User: Here are the two chains. The target is large ribosomal subunit protein uL6 from Maridesulfovibrio salexigens.
Target sequence: MSRIGKKPIDIPSGVEVTVGADVVSVKGPKGTITTPVHPMVSFTVADNAVEVKRSGDSRQERAQHGLHRSLLANCIEGVSKGFSKTLEVVGVGYKVNVQGKNIVLNVGFSHPVNYELPAGIEASAEGNTKLTISGVDKQLVGEVAAQLRRVRPPEPYKGKGIKYIDEQIRRKAGKSGK
The binder is a 67-residue minibinder made mainly of two helices.
Starting binder sequence: GRRERYIEDIQDLLIPIRAVHYRIARILKEDAGSVSGEVRQELREELWFLVSLIHFLTQVVQALREQ

The predicted pose of the binder on its target:
Amino acid sequence: MSRIGKKPIDIPSGVEVTVGADVVSVKGPKGTITTPVHPMVSFTVADNAVEVKRSGDSRQERAQHGLHRSLLANCIEGVSKGFSKTLEVVGVGYKVNVQGKNIVLNVGFSHPVNYELPAGIEASAEGNTKLTISGVDKQLVGEVAAQLRRVRPPEPYKGKGIKYIDEQIRRKAGKSGK
Amino acid sequence: GRRERYIEDIQDLLIPIRAVHYRIARILKEDAGSVSGEVRQELREELWFLVSLIHFLTQVVQALREQ
Repeated sequence: MSRIGKKPIDIPSGVEVTVGADVVSVKGPKGTITTPVHPMVSFTVADNAVEVKRSGDSRQERAQHGLHRSLLANCIEGVSKGFSKTLEVVGVGYKVNVQGKNIVLNVGFSHPVNYELPAGIEASAEGNTKLTISGVDKQLVGEVAAQLRRVRPPEPYKGKGIKYIDEQIRRKAGKSGK
Repeated sequence: GRRERYIEDIQDLLIPIRAVHYRIARILKEDAGSVSGEVRQELREELWFLVSLIHFLTQVVQALREQ
């Protein structure tokens, strides 16, 4: 439940919010994304901001209001600043390469693993160990990053695998522990 | 562990769910005149359902991570 759902969302320069009958379209420097128009929620664009209103005060109306306000705010941030997640490939001989929309992972399997990026997601590699996933859709960026990490999650002894850049890996005591 | 497996399974489900959501949203934005009013209303209801489902599953993942 959002207590600040009545506060307008600022529209940065370069971002255009168009309220249609079925969807709100948000266009900006990094792309275009939409969010649906729910019957309990309305949108008013004025003075470089968008106001998100609800039809009443029921629990369902407040929940839909908060949800759709948050979704629109994410759309605006996504097309202006973008969202990203950075992964790190840890382990001797482990590496990552980006070839357009295809990510090639060499992470201890007998063959390289290929991962095809969905539409709207881009990737870049720094060296051969850091991989940044980016796009306008916050949730999709997170999902793609999670899928890539799942290919070879960090193991508990040496921490080898694919991890989020700031992830702390729980380790078990072993012969070396390193 | 089992918690991490549940999280991963939910995230795998979200990929195709989101793809369907985006396809329906595109039809309603760009091709609404090519479908009957009854079909258009069904597509709107599917969008509302998909948005709620995506939100619910995202909240479940967050809750599992916080345990």
Where does the binder sit?

Expert: Its first helix runs along the target helix holding Gln139, Leu140, Glu143, Gln147 and Arg150, then reaches the strand residues Val23 and Ser25. Arg18 of the binder pairs with target Asp137 and Glu143, Asp12 with Arg150, and Tyr22 meets Asp137. The second helix places Arg40 and Arg44 beside target Asp22, Leu47 and Trp48 over the stretch from Pro36 to Pro39, and Val51 and His55 against Leu67. All of this, including every effect on binding discussed below, is inferred by computation; none of it has been observed in an experiment. The starting design is the current lead.

User: Take Gln11→Arg first, in helix 1. What does a longer, positively charged side chain do there?

Expert: The change underperforms the current lead in silico, so the starting design stays in place. Gln11 only grazes target Glu143, Ala146 and Gln147. With Arg11, the model no longer settles on a dependable placement for the binder. The contacts don't explain why: Glu143 could attract a positive charge, yet any such attraction doesn't rescue the prediction.

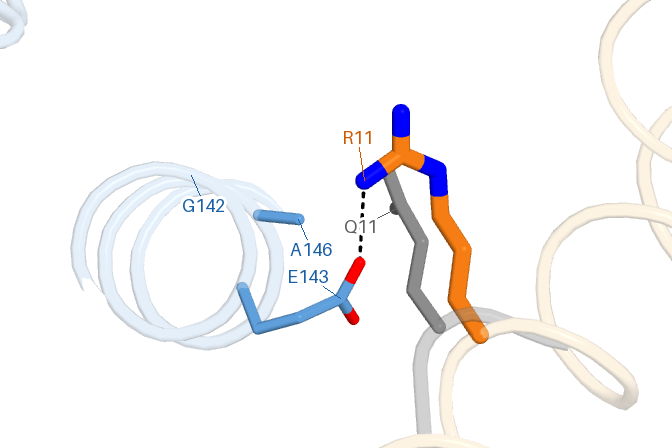
Close-up of binder Gln11→Arg, with the old side chain in gray, the new one in orange and target residues Gly142, Glu143 and Ala146 in blue. In every panel, a dashed line is a polar contact in that particular model; the discussion ignores those that don't recur across predictions.

User: Next is Tyr22→Ile, midway along helix 1. Can a greasy, non-aromatic residue stand in for the tyrosine?

Expert: It is predicted to be harmful, and the current lead is kept. Tyr22 lies against target Asp137 and hydrogen-bonds to it. Ile22 has neither an aromatic ring nor a hydroxyl, and the modelled complex loses its reliable pose. A likely reason is that the ring matters here and an aliphatic side chain doesn't replace it.

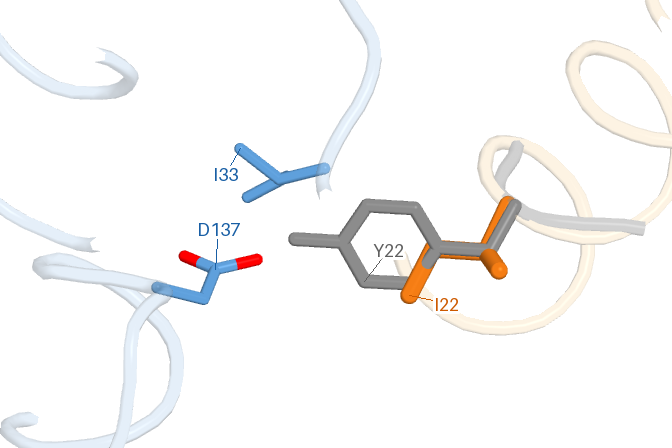
Close-up of binder Tyr22→Ile, with the variant laid onto the earlier design's pose and target residues Ile33 and Asp137 drawn.

User: What about Ala25→Tyr, one helical turn further along?

Expert: This change is predicted to diminish binding, so it isn't carried forward. Ala25 is a small residue that lightly touches target Val23 and Thr34. Once it becomes Tyr25, the prediction can't place the partners with confidence. The simplest inference is size: a bulky ring may not fit where an alanine sits close to the target strands.

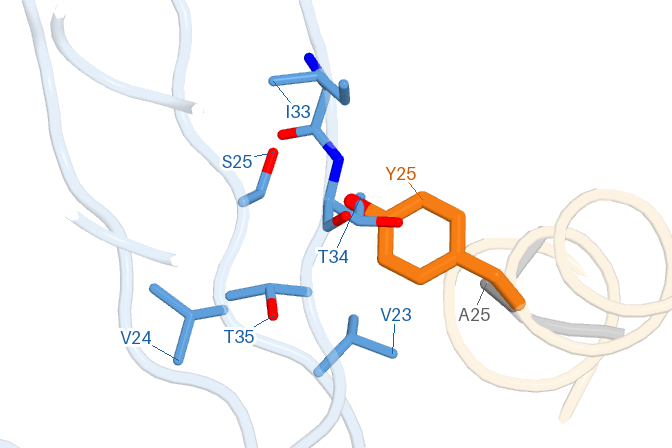
Close-up of binder Ala25→Tyr, with the variant laid onto the earlier design's pose and target residues Val23, Val24, Ser25, Ile33, Thr34 and Thr35 drawn.

User: Now a triple trial: Leu28→Gln + Arg44→Glu + Leu47→Phe. Leu28 is near the end of helix 1, and the other two are in helix 2.

Expert: Together they underperform in silico, and the starting design remains the current lead. Leu28 packs against target Asp22, Arg44 forms a salt bridge with that same aspartate, and Leu47 covers Pro36. None of the three replacements has a trustworthy modelled contact. Glu44 would set a negative charge beside Asp22, which may well cause repulsion, but the trial can't separate that from the other two changes.

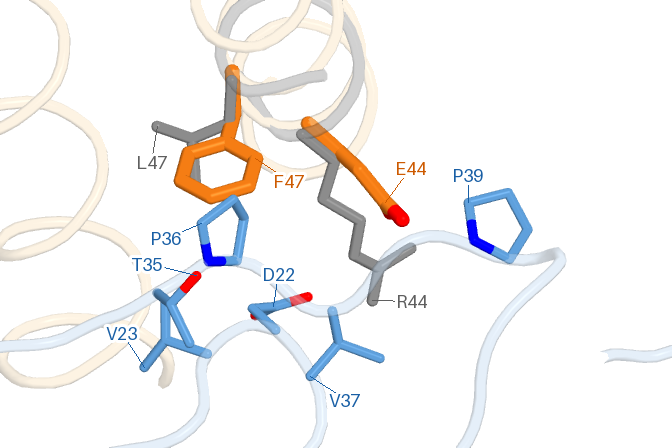
Close-up of binder Arg44→Glu and Leu47→Phe, with the variant laid onto the earlier design's pose and target residues Asp22, Val23, Thr35, Pro36, Val37 and Pro39 drawn.

User: Glu46→Ala is in helix 2, at a position with no lasting contact to the target. Does it matter?

Expert: It does: the change outperforms the starting design by a wide margin in silico and becomes the current lead. Neither Glu46 nor Ala46 has a steady target contact. The modelled gains are elsewhere, with binder Ile15 now packing on target Leu140 and Gln147, and Tyr22 on Ile33. The contacts don't show how a change at position 46 leads to these, so the cause stays open.

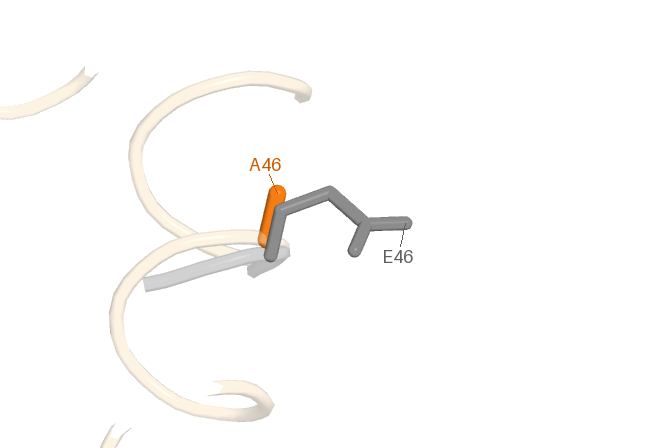
Close-up of binder Glu46→Ala, where no target residue is close enough to be drawn.

User: With Ala46 in place, try Leu28→Ala. This is position 28 on its own, trimmed to a much smaller side chain.

Expert: Binding is predicted to diminish greatly, and the Ala46 design stays as the current lead. Leu28 rests against target Asp22, near the end of helix 1. With Ala28, the model finds no pose it can stand behind. Alanine offers far less nonpolar surface than leucine, which probably costs packing at this edge of the interface.

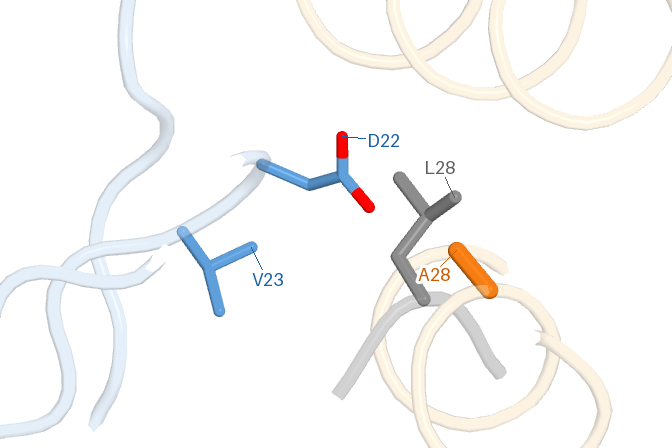
Close-up of binder Leu28→Ala, with the variant laid onto the earlier design's pose and target residues Asp22 and Val23 drawn.

User: Another triple: Arg18→Glu + Lys29→Arg + Trp48→Ile. How do they do as a set?

Expert: The set is predicted to be very harmful, and nothing from it is kept. In the current lead, Arg18 forms a salt bridge with target Glu143, hydrogen-bonds to Gln139 and packs on Leu140. Lys29 packs on Val23 and hydrogen-bonds to Ser25, while the Trp48 side chain hydrogen-bonds to the backbone of Val37 and covers His38 and Pro39. The variant's pose is too uncertain to show what replaces these contacts. Glu18 would face Glu143 with like charge, a plausible source of trouble, but the blame can't be divided among three changes.

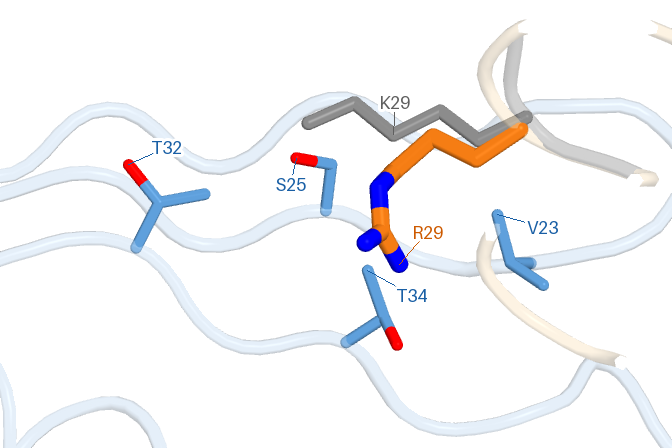
Close-up of binder Lys29→Arg, with the variant laid onto the earlier design's pose and target residues Val23, Ser25, Thr32 and Thr34 drawn.

User: Then take position 18 alone, with Arg18→Trp. Could a large aromatic side chain hold that spot?

Expert: Not according to the prediction: it underperforms the current lead by a wide margin, and Arg18 stays. The arginine's salt bridge with target Glu143 and its hydrogen bond to Gln139 are at stake, along with packing on Gln139 and Leu140. Trp18 gives no dependable arrangement in their place. Tryptophan is large but uncharged, so the missing positive charge is the likeliest reason.

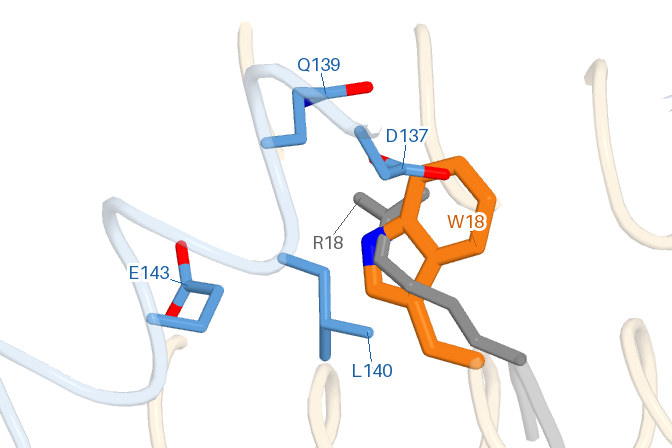
Close-up of binder Arg18→Trp, with target residues Asp137, Gln139, Leu140 and Glu143 drawn.

User: Back to position 22 with Tyr22→Thr. This one keeps a hydroxyl but drops the ring.

Expert: The change is predicted to be strongly harmful, so the current lead is unchanged. Tyr22 now packs on both Ile33 and Asp137 of the target and hydrogen-bonds to Asp137. With Thr22, confidence in the complex is lost. As with isoleucine, the aromatic ring is gone, and a hydroxyl on a small side chain doesn't appear to make up for it.

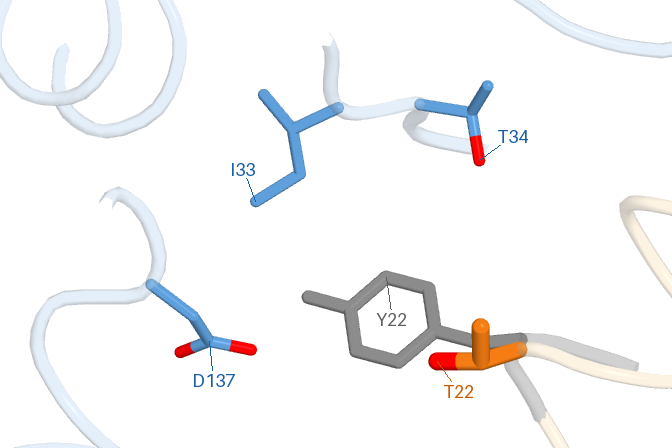
Close-up of binder Tyr22→Thr, with the variant laid onto the earlier design's pose and target residues Ile33, Thr34 and Asp137 drawn.

User: Next, Ala32→Gly + Val35→Leu + Gln62→Glu. Ala32 is late in helix 1, Val35 is in the loop between the helices, and Gln62 is in helix 2. Are these silent?

Expert: Far from harmless, they are predicted to diminish binding heavily as a group, and the current lead stands. None of the three original residues has a steady contact with the target, and the changed binder has no well-determined pose. Contacts therefore can't explain the drop. Glycine tends to loosen helices, so Ala32→Gly may disturb the binder's own fold, but that is only a possibility and the trial doesn't isolate it.

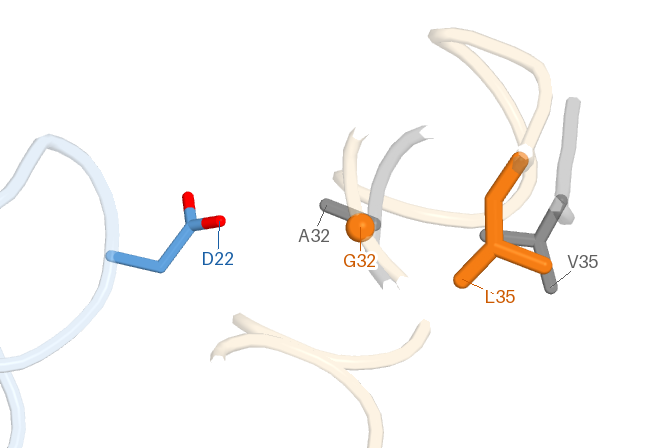
Close-up of binder Ala32→Gly and Val35→Leu, with the variant laid onto the earlier design's pose and target residue Asp22 drawn.

User: Lys29→Leu swaps a charged side chain for a greasy one near the end of helix 1. What happens?

Expert: This change is predicted to boost binding, and the design with Leu29 and Ala46 becomes the current lead. Lys29 packs on target Val23 and hydrogen-bonds to Ser25. Leu29 keeps the Val23 contact and gives up the hydrogen bond. It seems that a nonpolar side chain suits Val23 well enough to outweigh that loss.

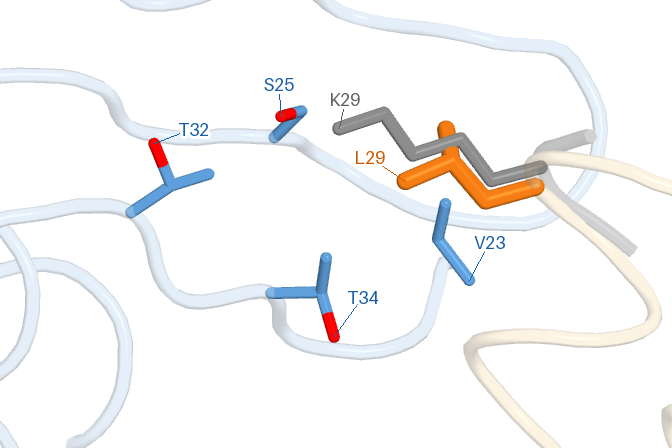
Close-up of binder Lys29→Leu, with target residues Val23, Ser25, Thr32 and Thr34 drawn.

User: And Ala25→Lys, which puts a long, charged side chain where tyrosine was tried before?

Expert: It underperforms in silico by a large margin, so Ala25 is retained. The alanine's light touch on target Val23 and Thr34 gives way to a complex the model can't position reliably. Lysine and tyrosine differ in chemistry but are both much larger than alanine, which again points to limited space.

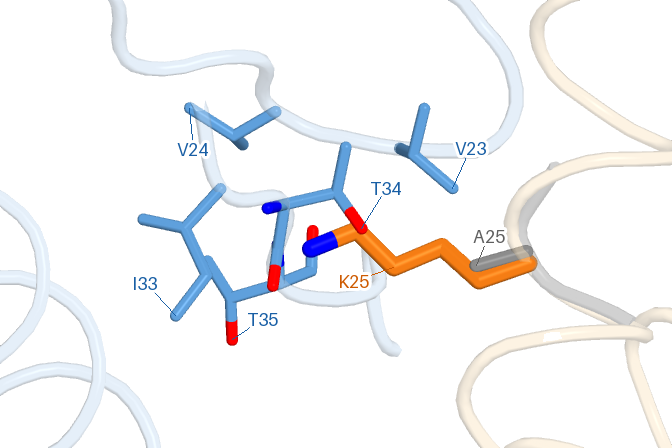
Close-up of binder Ala25→Lys, with the variant laid onto the earlier design's pose and target residues Val23, Val24, Ile33, Thr34 and Thr35 drawn.

User: Consider Asp12→Ala + Leu14→Val + Leu28→Val, all in helix 1. What do three smaller side chains do?

Expert: Combined, they are predicted to be severely harmful, and the current lead is kept. Asp12 forms a salt bridge with target Arg150 and a hydrogen bond to Gln147, Leu14 packs on Glu143, and Leu28 packs on Asp22. No firm pose survives the changes. Ala12 can't pair with Arg150, which may contribute, but the separate shares are unknown.

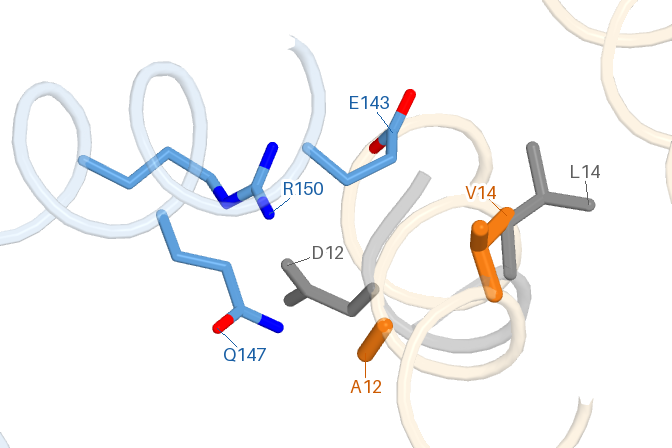
Close-up of binder Asp12→Ala and Leu14→Val, with target residues Glu143, Gln147 and Arg150 drawn.

User: Then Glu4→Gln + Gln11→Ile + Ser52→Tyr. The first two are in helix 1, the third in helix 2.

Expert: The trio outperforms the current lead in silico and replaces it, joining Leu29 and Ala46. Position 4 has no steady target contact before or after. Gln11 merely skims Glu143 and Ala146, whereas Ile11 packs on Glu143. Ser52 hydrogen-bonds to target Gln64, whereas Tyr52 packs on Leu67. Some packing by Asp12, Ile15 and Arg18 is lost, so the gain isn't uniform. More nonpolar surface at 11 and 52 may help, though no single change can claim the credit.

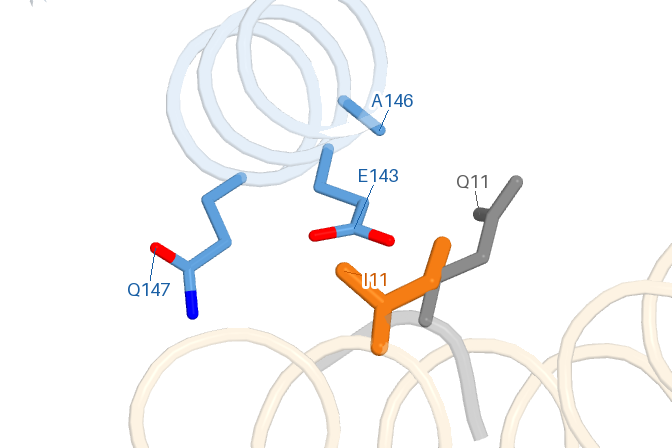
Close-up of binder Gln11→Ile, with target residues Glu143, Ala146 and Gln147 drawn.

User: What about Arg44→Tyr in helix 2, testing that position by itself?

Expert: The change is predicted to be very harmful, and the current lead stays as it is. Arg44 packs on target Asp22 and forms a salt bridge with it. With Tyr44, the placement of the binder becomes unreliable. Tyrosine carries no positive charge to pair with Asp22, which is the probable reason.

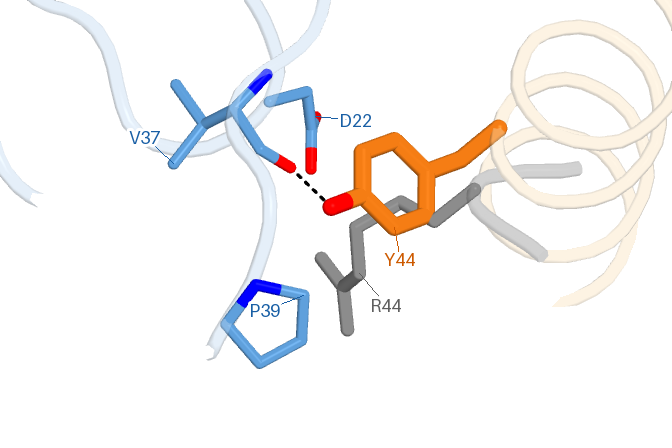
Close-up of binder Arg44→Tyr, with target residues Asp22, Val37 and Pro39 drawn.

User: Which design is the overall best, and what does this target want from a binder?

Expert: The best is the design carrying Glu4→Gln, Gln11→Ile, Lys29→Leu, Glu46→Ala and Ser52→Tyr, predicted to bind far better than the start.
Final binder sequence: GRRQRYIEDIIDLLIPIRAVHYRIARILLEDAGSVSGEVRQELREALWFLVYLIHFLTQVVQALREQ

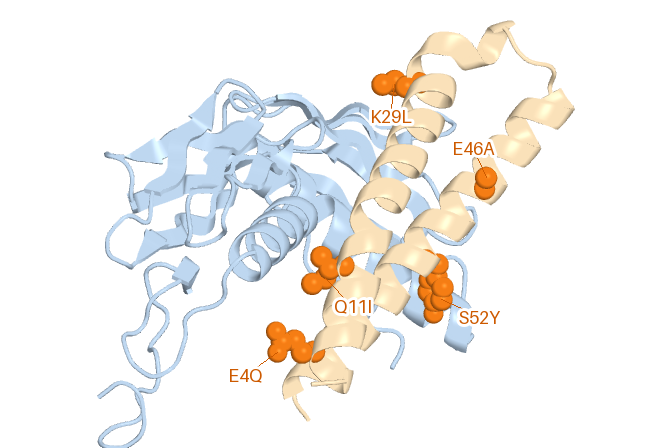
The whole final complex, with the target in pale blue, the binder in pale orange and the side chains that differ from the start shown as orange spheres.

The predictions favor positive charge facing the target's acidic residues: Arg18 toward Asp137 and Glu143, and Arg44 toward Asp22. Replacing either arginine alone is predicted to be very costly. Arg40 also pairs with Asp22, and Asp12 with Arg150, but neither is tested alone.

Position 22 calls for an aromatic side chain against Ile33 and Asp137, since both isoleucine and threonine fail in the model. Position 28 favors leucine over alanine, and position 29 favors leucine over lysine beside Val23. Position 25 is best left small, as both tyrosine and lysine are predicted to hurt.

Nonpolar or aromatic surface at 11 and 52, facing Glu143 and Leu67, looks promising, but those changes arrive together with one at position 4. Leu47 and Trp48, over Pro36 to Pro39, are sensible to keep, though they are changed only in groups that fail. Positions away from the interface deserve care too: Glu46→Ala is predicted to help greatly without touching the target, for reasons the contacts don't reveal. What to avoid, on these predictions, is losing the arginines at 18 and 44, the ring at 22 or the leucine at 28, and adding bulk at 25.